The starting design was a 73-residue minibinder that laid two helices and their connecting loop against the ATP synthase epsilon chain from Actinomycetes, on a surface formed mostly by strands.

Target sequence: MPIRVAIVSPEQEVWSGDADMVVARTTDGDLGVLPGHVPLLGLLAPGGTVRVKTGGREISASVDGGFISVTHQGVSILAETAKLT

Starting design: MTKEEFKKEFRRLKKLVKELNKKFKGKVEVELGLKPEEPKSEDPEVIREYKEELTSIVEQAKELVKRVFESSR

Predicted starting complex, target first:
């Protein structure tokens, strides 16, 4: 069962889709999200990247000044700046 | 919603996330990693309060994302 993911910034939705895994760096450490991950809120580390494994491939985004919101329904990443790399 | 309104709401939510983590630091252990495990505390009422406040912030974040989509034409 995949994870619903959205990465947004003030200007636009940067990426959304279904993923098998999400990896992000928070100020408290690295976070990996598989389906069924417990709910969590984390502040994104400065200069960090978010990696999303989807359909046998991986997308990545450079994010800054934001937080990651994990629920049983999905992952939302909200950042002041975000750019696909 | 305007970009300034989004930035204001976004910064407010970031503050709530910081305050949640500060409020429950040392009271609830949250494991980072791939294995899904529930938050831990010696006091089950603290776990419930933590989850309630976390859920409230998560729902506000989801609503903000939804408003971004509704504002893009």
């Amino acid at each position: 069962m995949p994870i619903r993911v959205a990465i947004v910034s003030p200007e636009q939705e940067v990426w959304s889709g279904d993923a098998d895994m999400v990896v992000a760096r928070t100020t408290d450490g690295d976070l990996g999200v598989l389906p069924g991950h417990v709910p969590l809120l984390g502040l994104l580390a400065p200069g960090g990247t978010v990696r999303v494994k989807t359909g046998g491939r991986e997308i990545s985004a450079s994010v800054d000044g934001g937080f990651i919101s994990v629920t049983h329904q999905g992952v939302s990443i909200l950042a002041e700046t975000a750019k696909l790399t | 919603m305007t970009k300034e309104e989004f930035k204001k709401e976004f910064r407010r939510l970031k503050k709530l996330v910081k305050e949640l983590n500060k409020k429950f630091k040392g009271k609830v252990e949250v494991e980072l990693g791939l294995k899904p495990e529930e938050p831990k505390s010696e006091d089950p009422e603290v776990i419930r309060e933590y989850k309630e406040e976390l859920t409230s912030i998560v729902e506000q974040a989801k609503e903000l994302v939804k408003r971004v989509f509704e504002s893009s034409r």

The binder's first helix ran from target P10 across F67 to L43, its loop lay beside target H37, and its second helix covered target L41, L78 and V8. All structures and effects on binding described here were computed by structure prediction, not measured in a laboratory. Each step mutated the template, meaning the best design so far, and was compared with it.

The first step, G33→L, replaced a loop glycine whose backbone hydrogen-bonded to target H37. The variant ranked worse and could not be placed reliably. Glycine may have allowed a backbone shape or close approach that leucine could not.

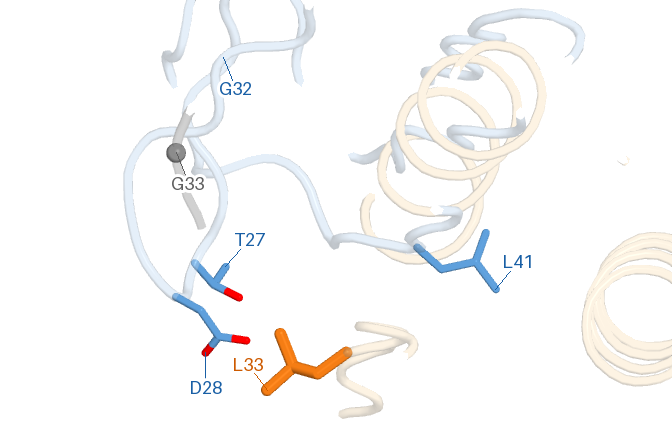
G33→L overlaid on the template pose near target D28 and G32, with the old residue gray, the new orange and the target blue. The close-ups each come from a single predicted structure, whose polar contacts are dashed; the text goes by what most predictions agree on, which may be fewer bonds.

P36→V altered a loop proline that rested against target H37 and V38. The calculation strongly disfavored it, leaving the binding mode uncertain. The proline ring restricts the backbone and probably helped hold the loop in shape.

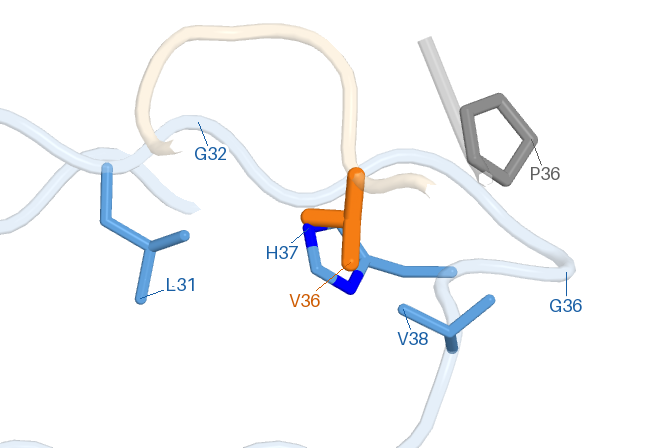
P36→V overlaid on the template pose near target H37 and V38.

E31→I changed a loop glutamate that only grazed target L40. It ranked worse, with no dependable placement. So slight a contact did not explain the loss.

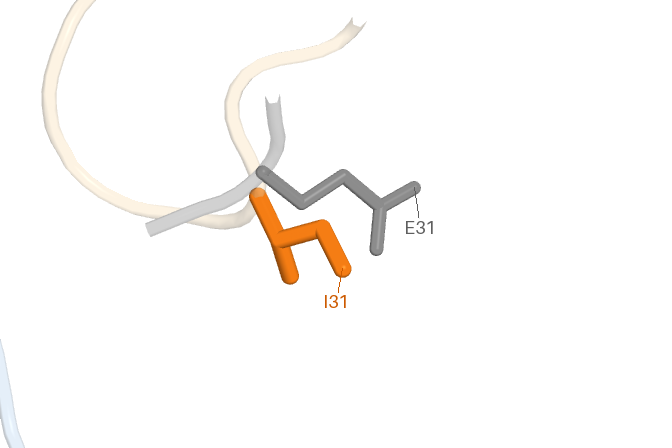
E31→I overlaid on the template pose, with no target residue near enough to draw.

In the first helix, L13→H replaced a leucine that leaned on target F67. This mutation was disfavored, and its contacts could not be assigned with confidence. Polar histidine was presumably a poorer partner for the phenyl ring.

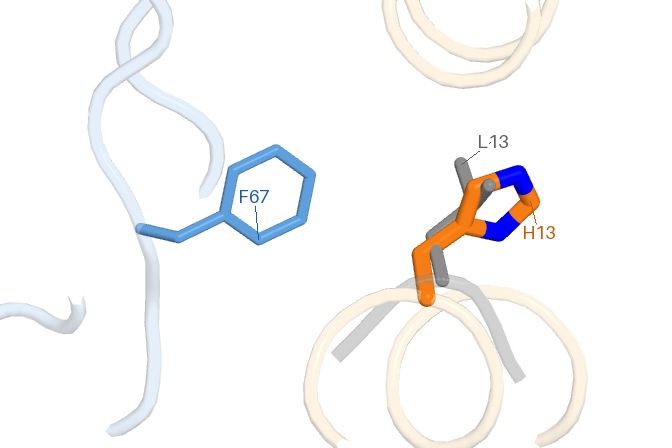
L13→H beside target F67.

K3→H, near the start of that helix, exchanged a lysine lying against target E11. The result ranked worse and lacked a trustworthy pose. Histidine, shorter and mostly uncharged, may have suited the acidic neighbor less well.

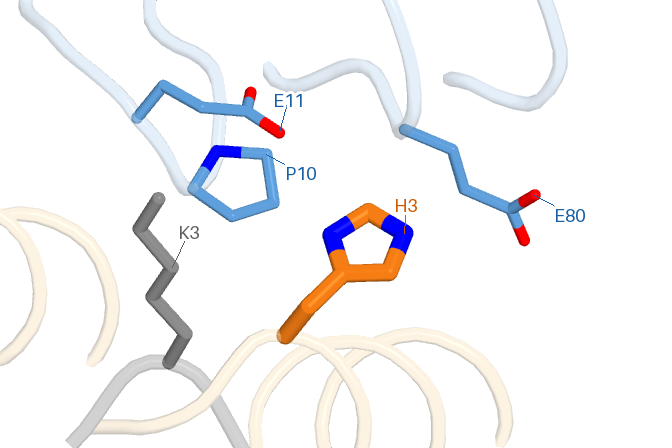
K3→H with target P10, E11 and E80.

The next step combined F10→Y/E37→P/L54→Q/A61→I. Binder F10 had nestled between target G65–F67 and L78–E80, while binder E37 brushed target V38. In the second helix, L54 covered target P39–L41 and A61 met target F67. The calculation disfavored the set and settled on no clear arrangement. Adding polarity or bulk at these nonpolar contacts was a plausible cause, but no single mutation could be blamed.

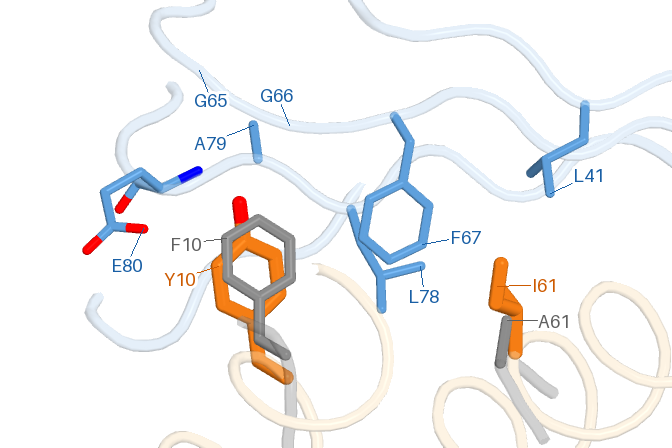
F10→Y and A61→I among target L41, F67 and L78.

F6→Y added a hydroxyl to a first-helix ring that touched target S9 and P10. The variant ranked better and became the template. Y6 kept those contacts, reached target V8 and hydrogen-bonded to the target backbone at V8 and A79. These bonds likely helped, although binder K14 lost its salt bridge to target E80.

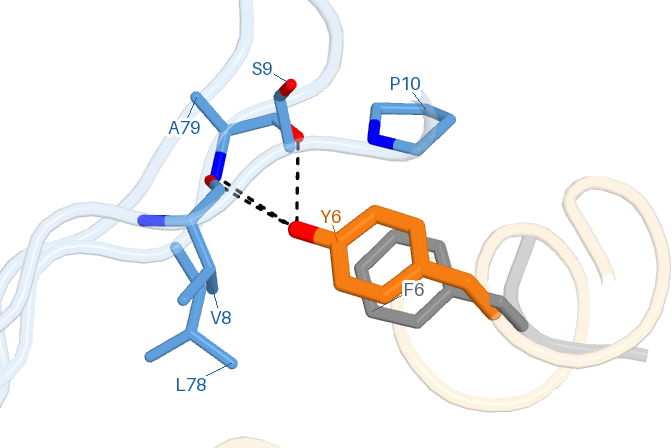
F6→Y with target V8, P10 and A79.

V58→N replaced a second-helix valine lying against target L41 and T71. Favored by the calculation, it was carried forward. Asparagine retained both contacts while hydrogen-bonding to target S69 and the backbone of V70, suggesting that a small amide suited this polar edge of the hydrophobic surface.

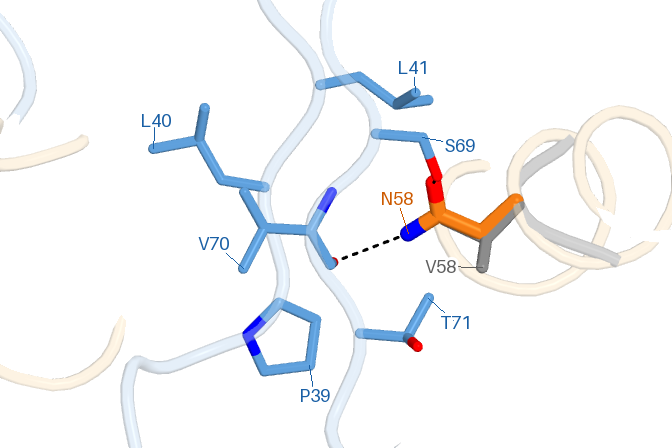
V58→N with target L41, S69, V70 and T71.

N21→Q/F69→L changed a first-helix asparagine that skimmed target L41 and L43, and a second-helix phenylalanine beside target E13. The pair ranked better and entered the template. Q21 now rested on target L43 and L69 still met target E13, though binder K62 lost a hydrogen bond to target Q73. Glutamine's longer reach may have helped, but neither mutation was tested alone.

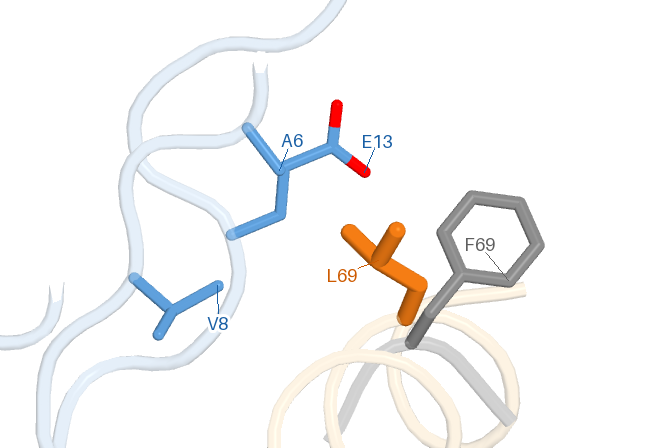
F69→L near target A6, V8 and E13.

K14→Y replaced a first-helix lysine that touched target L43 and F67 and hydrogen-bonded to the backbone of G65. The ranking scarcely moved, so lysine stayed. Tyrosine lay against target L43 and G66, perhaps making up for the lost bond with ring contact.

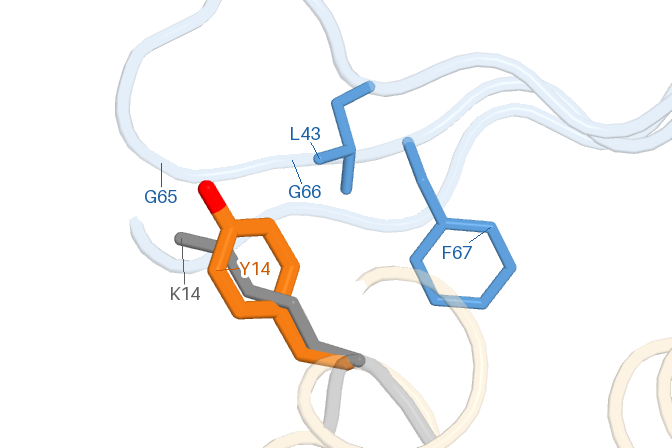
K14→Y with target L43, G65, G66 and F67.

E38→F/L54→F placed aromatic rings at a loop position touching target V38 and at the leucine covering target P39–L41. The calculation disfavored the pair. F38 met target P39 and F54 kept the leucine's partners, but the bond from binder G33 to target H37 disappeared. The added bulk may have displaced the loop.

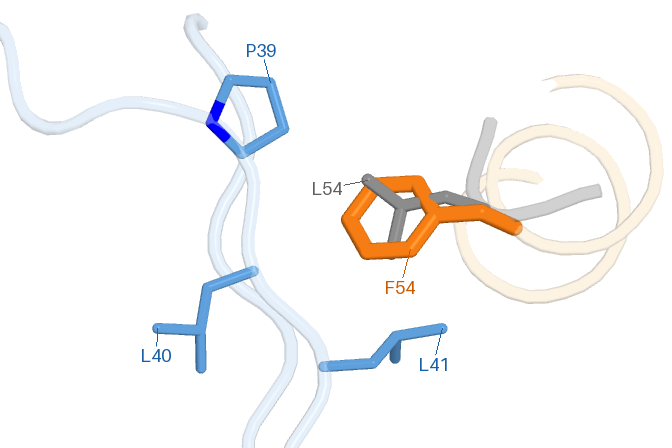
L54→F against target P39, L40 and L41.

K62→Q altered a second-helix lysine in marginal contact with target Q73. It ranked about level with the template and was not kept. Glutamine touched target T71 instead, apparently an even exchange.

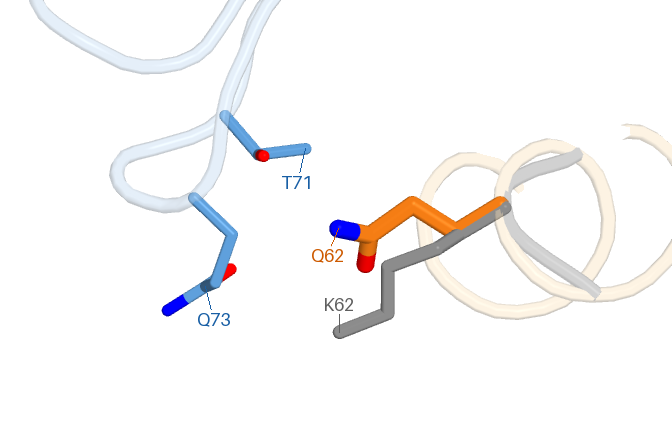
K62→Q near target T71 and Q73.

K14→R/Q21→N/L34→G/N58→V changed the lysine bonded to target G65, the glutamine on target L43, a loop leucine against target M21, G32 and L34, and the asparagine bonded to target S69 and V70. This combination ranked worse. R14 gained a salt bridge to target E80 and N21 bonded to the backbone of target L41, but G34 kept little contact and V58 lacked the hydrogen bonds. Given the earlier comparison at position 58, that reversal probably contributed, and the missing leucine may have too.

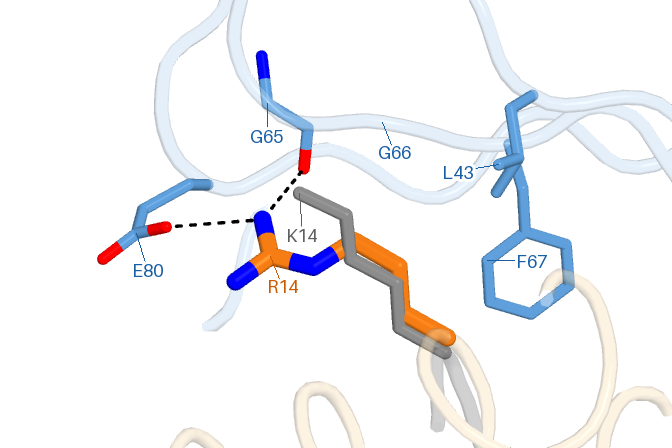
K14→R with target G65, F67 and E80.

L20→N/S71→D changed a peripheral residue in each helix, lightly touching target L41 and Q12, respectively. The variant was disfavored by the calculation. Neither replacement held a steady contact. Such faint interactions explained little, though both new residues tend to be poor helix formers.

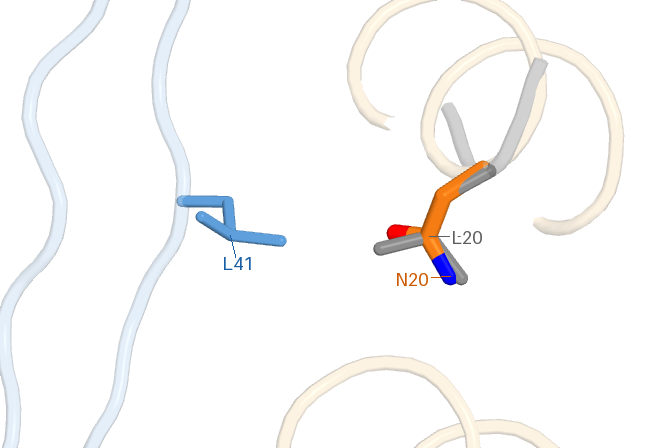
L20→N near target L41.

Q21→T/L54→F shortened the side chain on target L43 and enlarged the one over target P39–L41. It ranked worse than the template. T21 fell out of contact, and although F54 kept its partners, binder L32 left target D28 and G29, and binder G33 lost its bond to target H37. Both variants carrying F54 thus lost that bond, hinting that the ring crowded the loop.

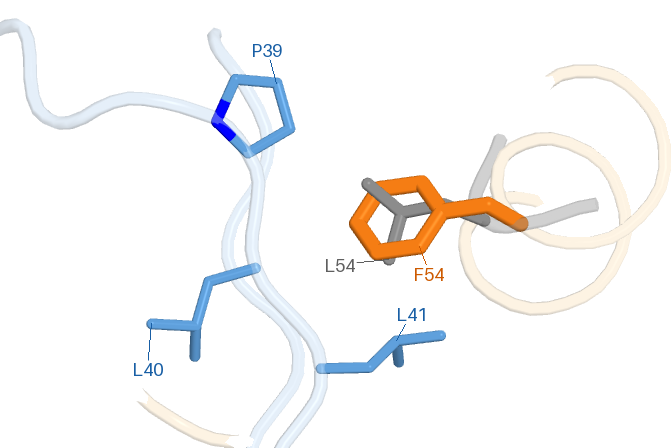
L54→F beside target P39, L40 and L41.

M1→E/K7→R/K35→S/K62→Q changed the free amino-terminal residue, a first-helix lysine on target P10, a loop lysine on target L34 and the lysine grazing target Q73. The calculation favored this set, which became the template. R7 kept its contact and formed a salt bridge with target E11, while Q62 hydrogen-bonded to target T71. Binder E1 stayed free, and S35 only brushed target L34. Meanwhile, binder K3 gave up its salt bridge to target E11, and Y6 its bond to target V8. The new polar contacts may have outweighed these losses, but credit could not be assigned, and K62→Q alone had made little difference.

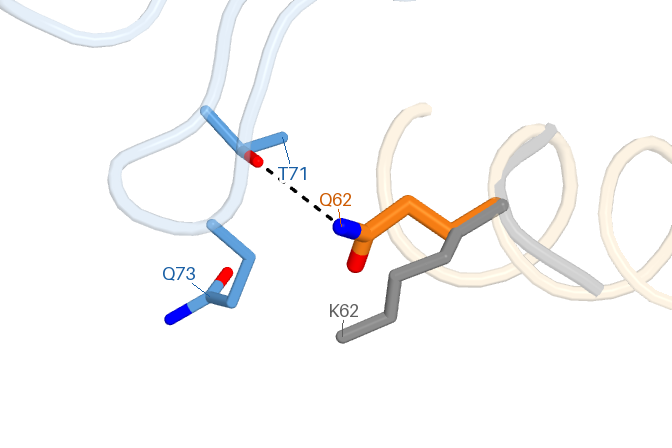
K62→Q with target T71 and Q73.

L54→A/A61→V trimmed the leucine over target P39–L41 and enlarged the alanine on target F67. The pair ranked worse. V61 reached additionally to target S69 and L78, and binder N58 and Q62 gained hydrogen bonds, but A54 lost its hold on the target. Binder R11, V17 and K18 also lost contacts with target E80, L41 and L43, respectively. A gap at one position and extra bulk at the other may have shifted the helices.

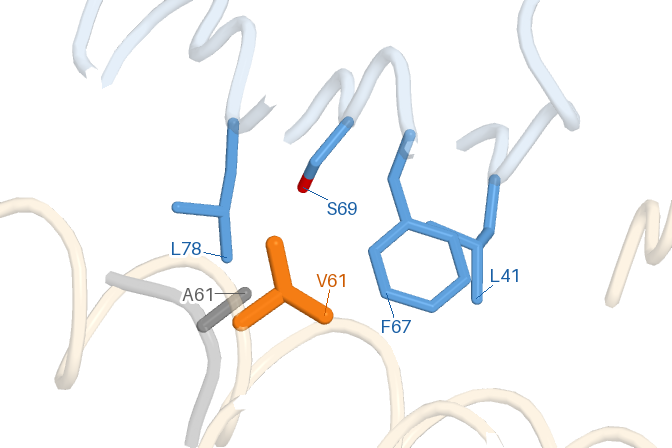
A61→V among target L41, F67, S69 and L78.

The best design overall carried M1→E/F6→Y/K7→R/N21→Q/K35→S/V58→N/K62→Q/F69→L. It ranked far better than the start, and its interface was predicted with confidence.

Final design: ETKEEYRKEFRRLKKLVKELQKKFKGKVEVELGLSPEEPKSEDPEVIREYKEELTSINEQAQELVKRVLESSR

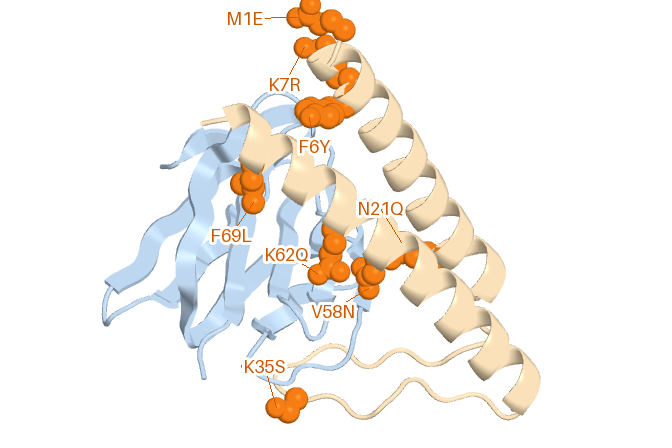
The final complex, with the target pale blue, the binder pale orange and side chains that differ from the start as orange spheres.

On this target, the predictions favored a hydrophobic center, with binder F10, L13, V17, L54 and A61 covering the patch around target L41, F67 and L78. Around it they favored side chains capable of polar contacts. The clearest cases were binder N58, bonded to target S69 and V70, and Y6 beside target P10, although the tyrosine's hydrogen bonds did not persist in the final model. Binder R7, Q21, Q62 and L69 were favored only within combinations. The loop fared best with G33 and P36 kept beside target H37. The calculation disfavored the replacements tried at those two residues, isoleucine at binder position 31, histidine at 3 or 13, and every combination that made L54 larger, smaller or polar, or that enlarged A61.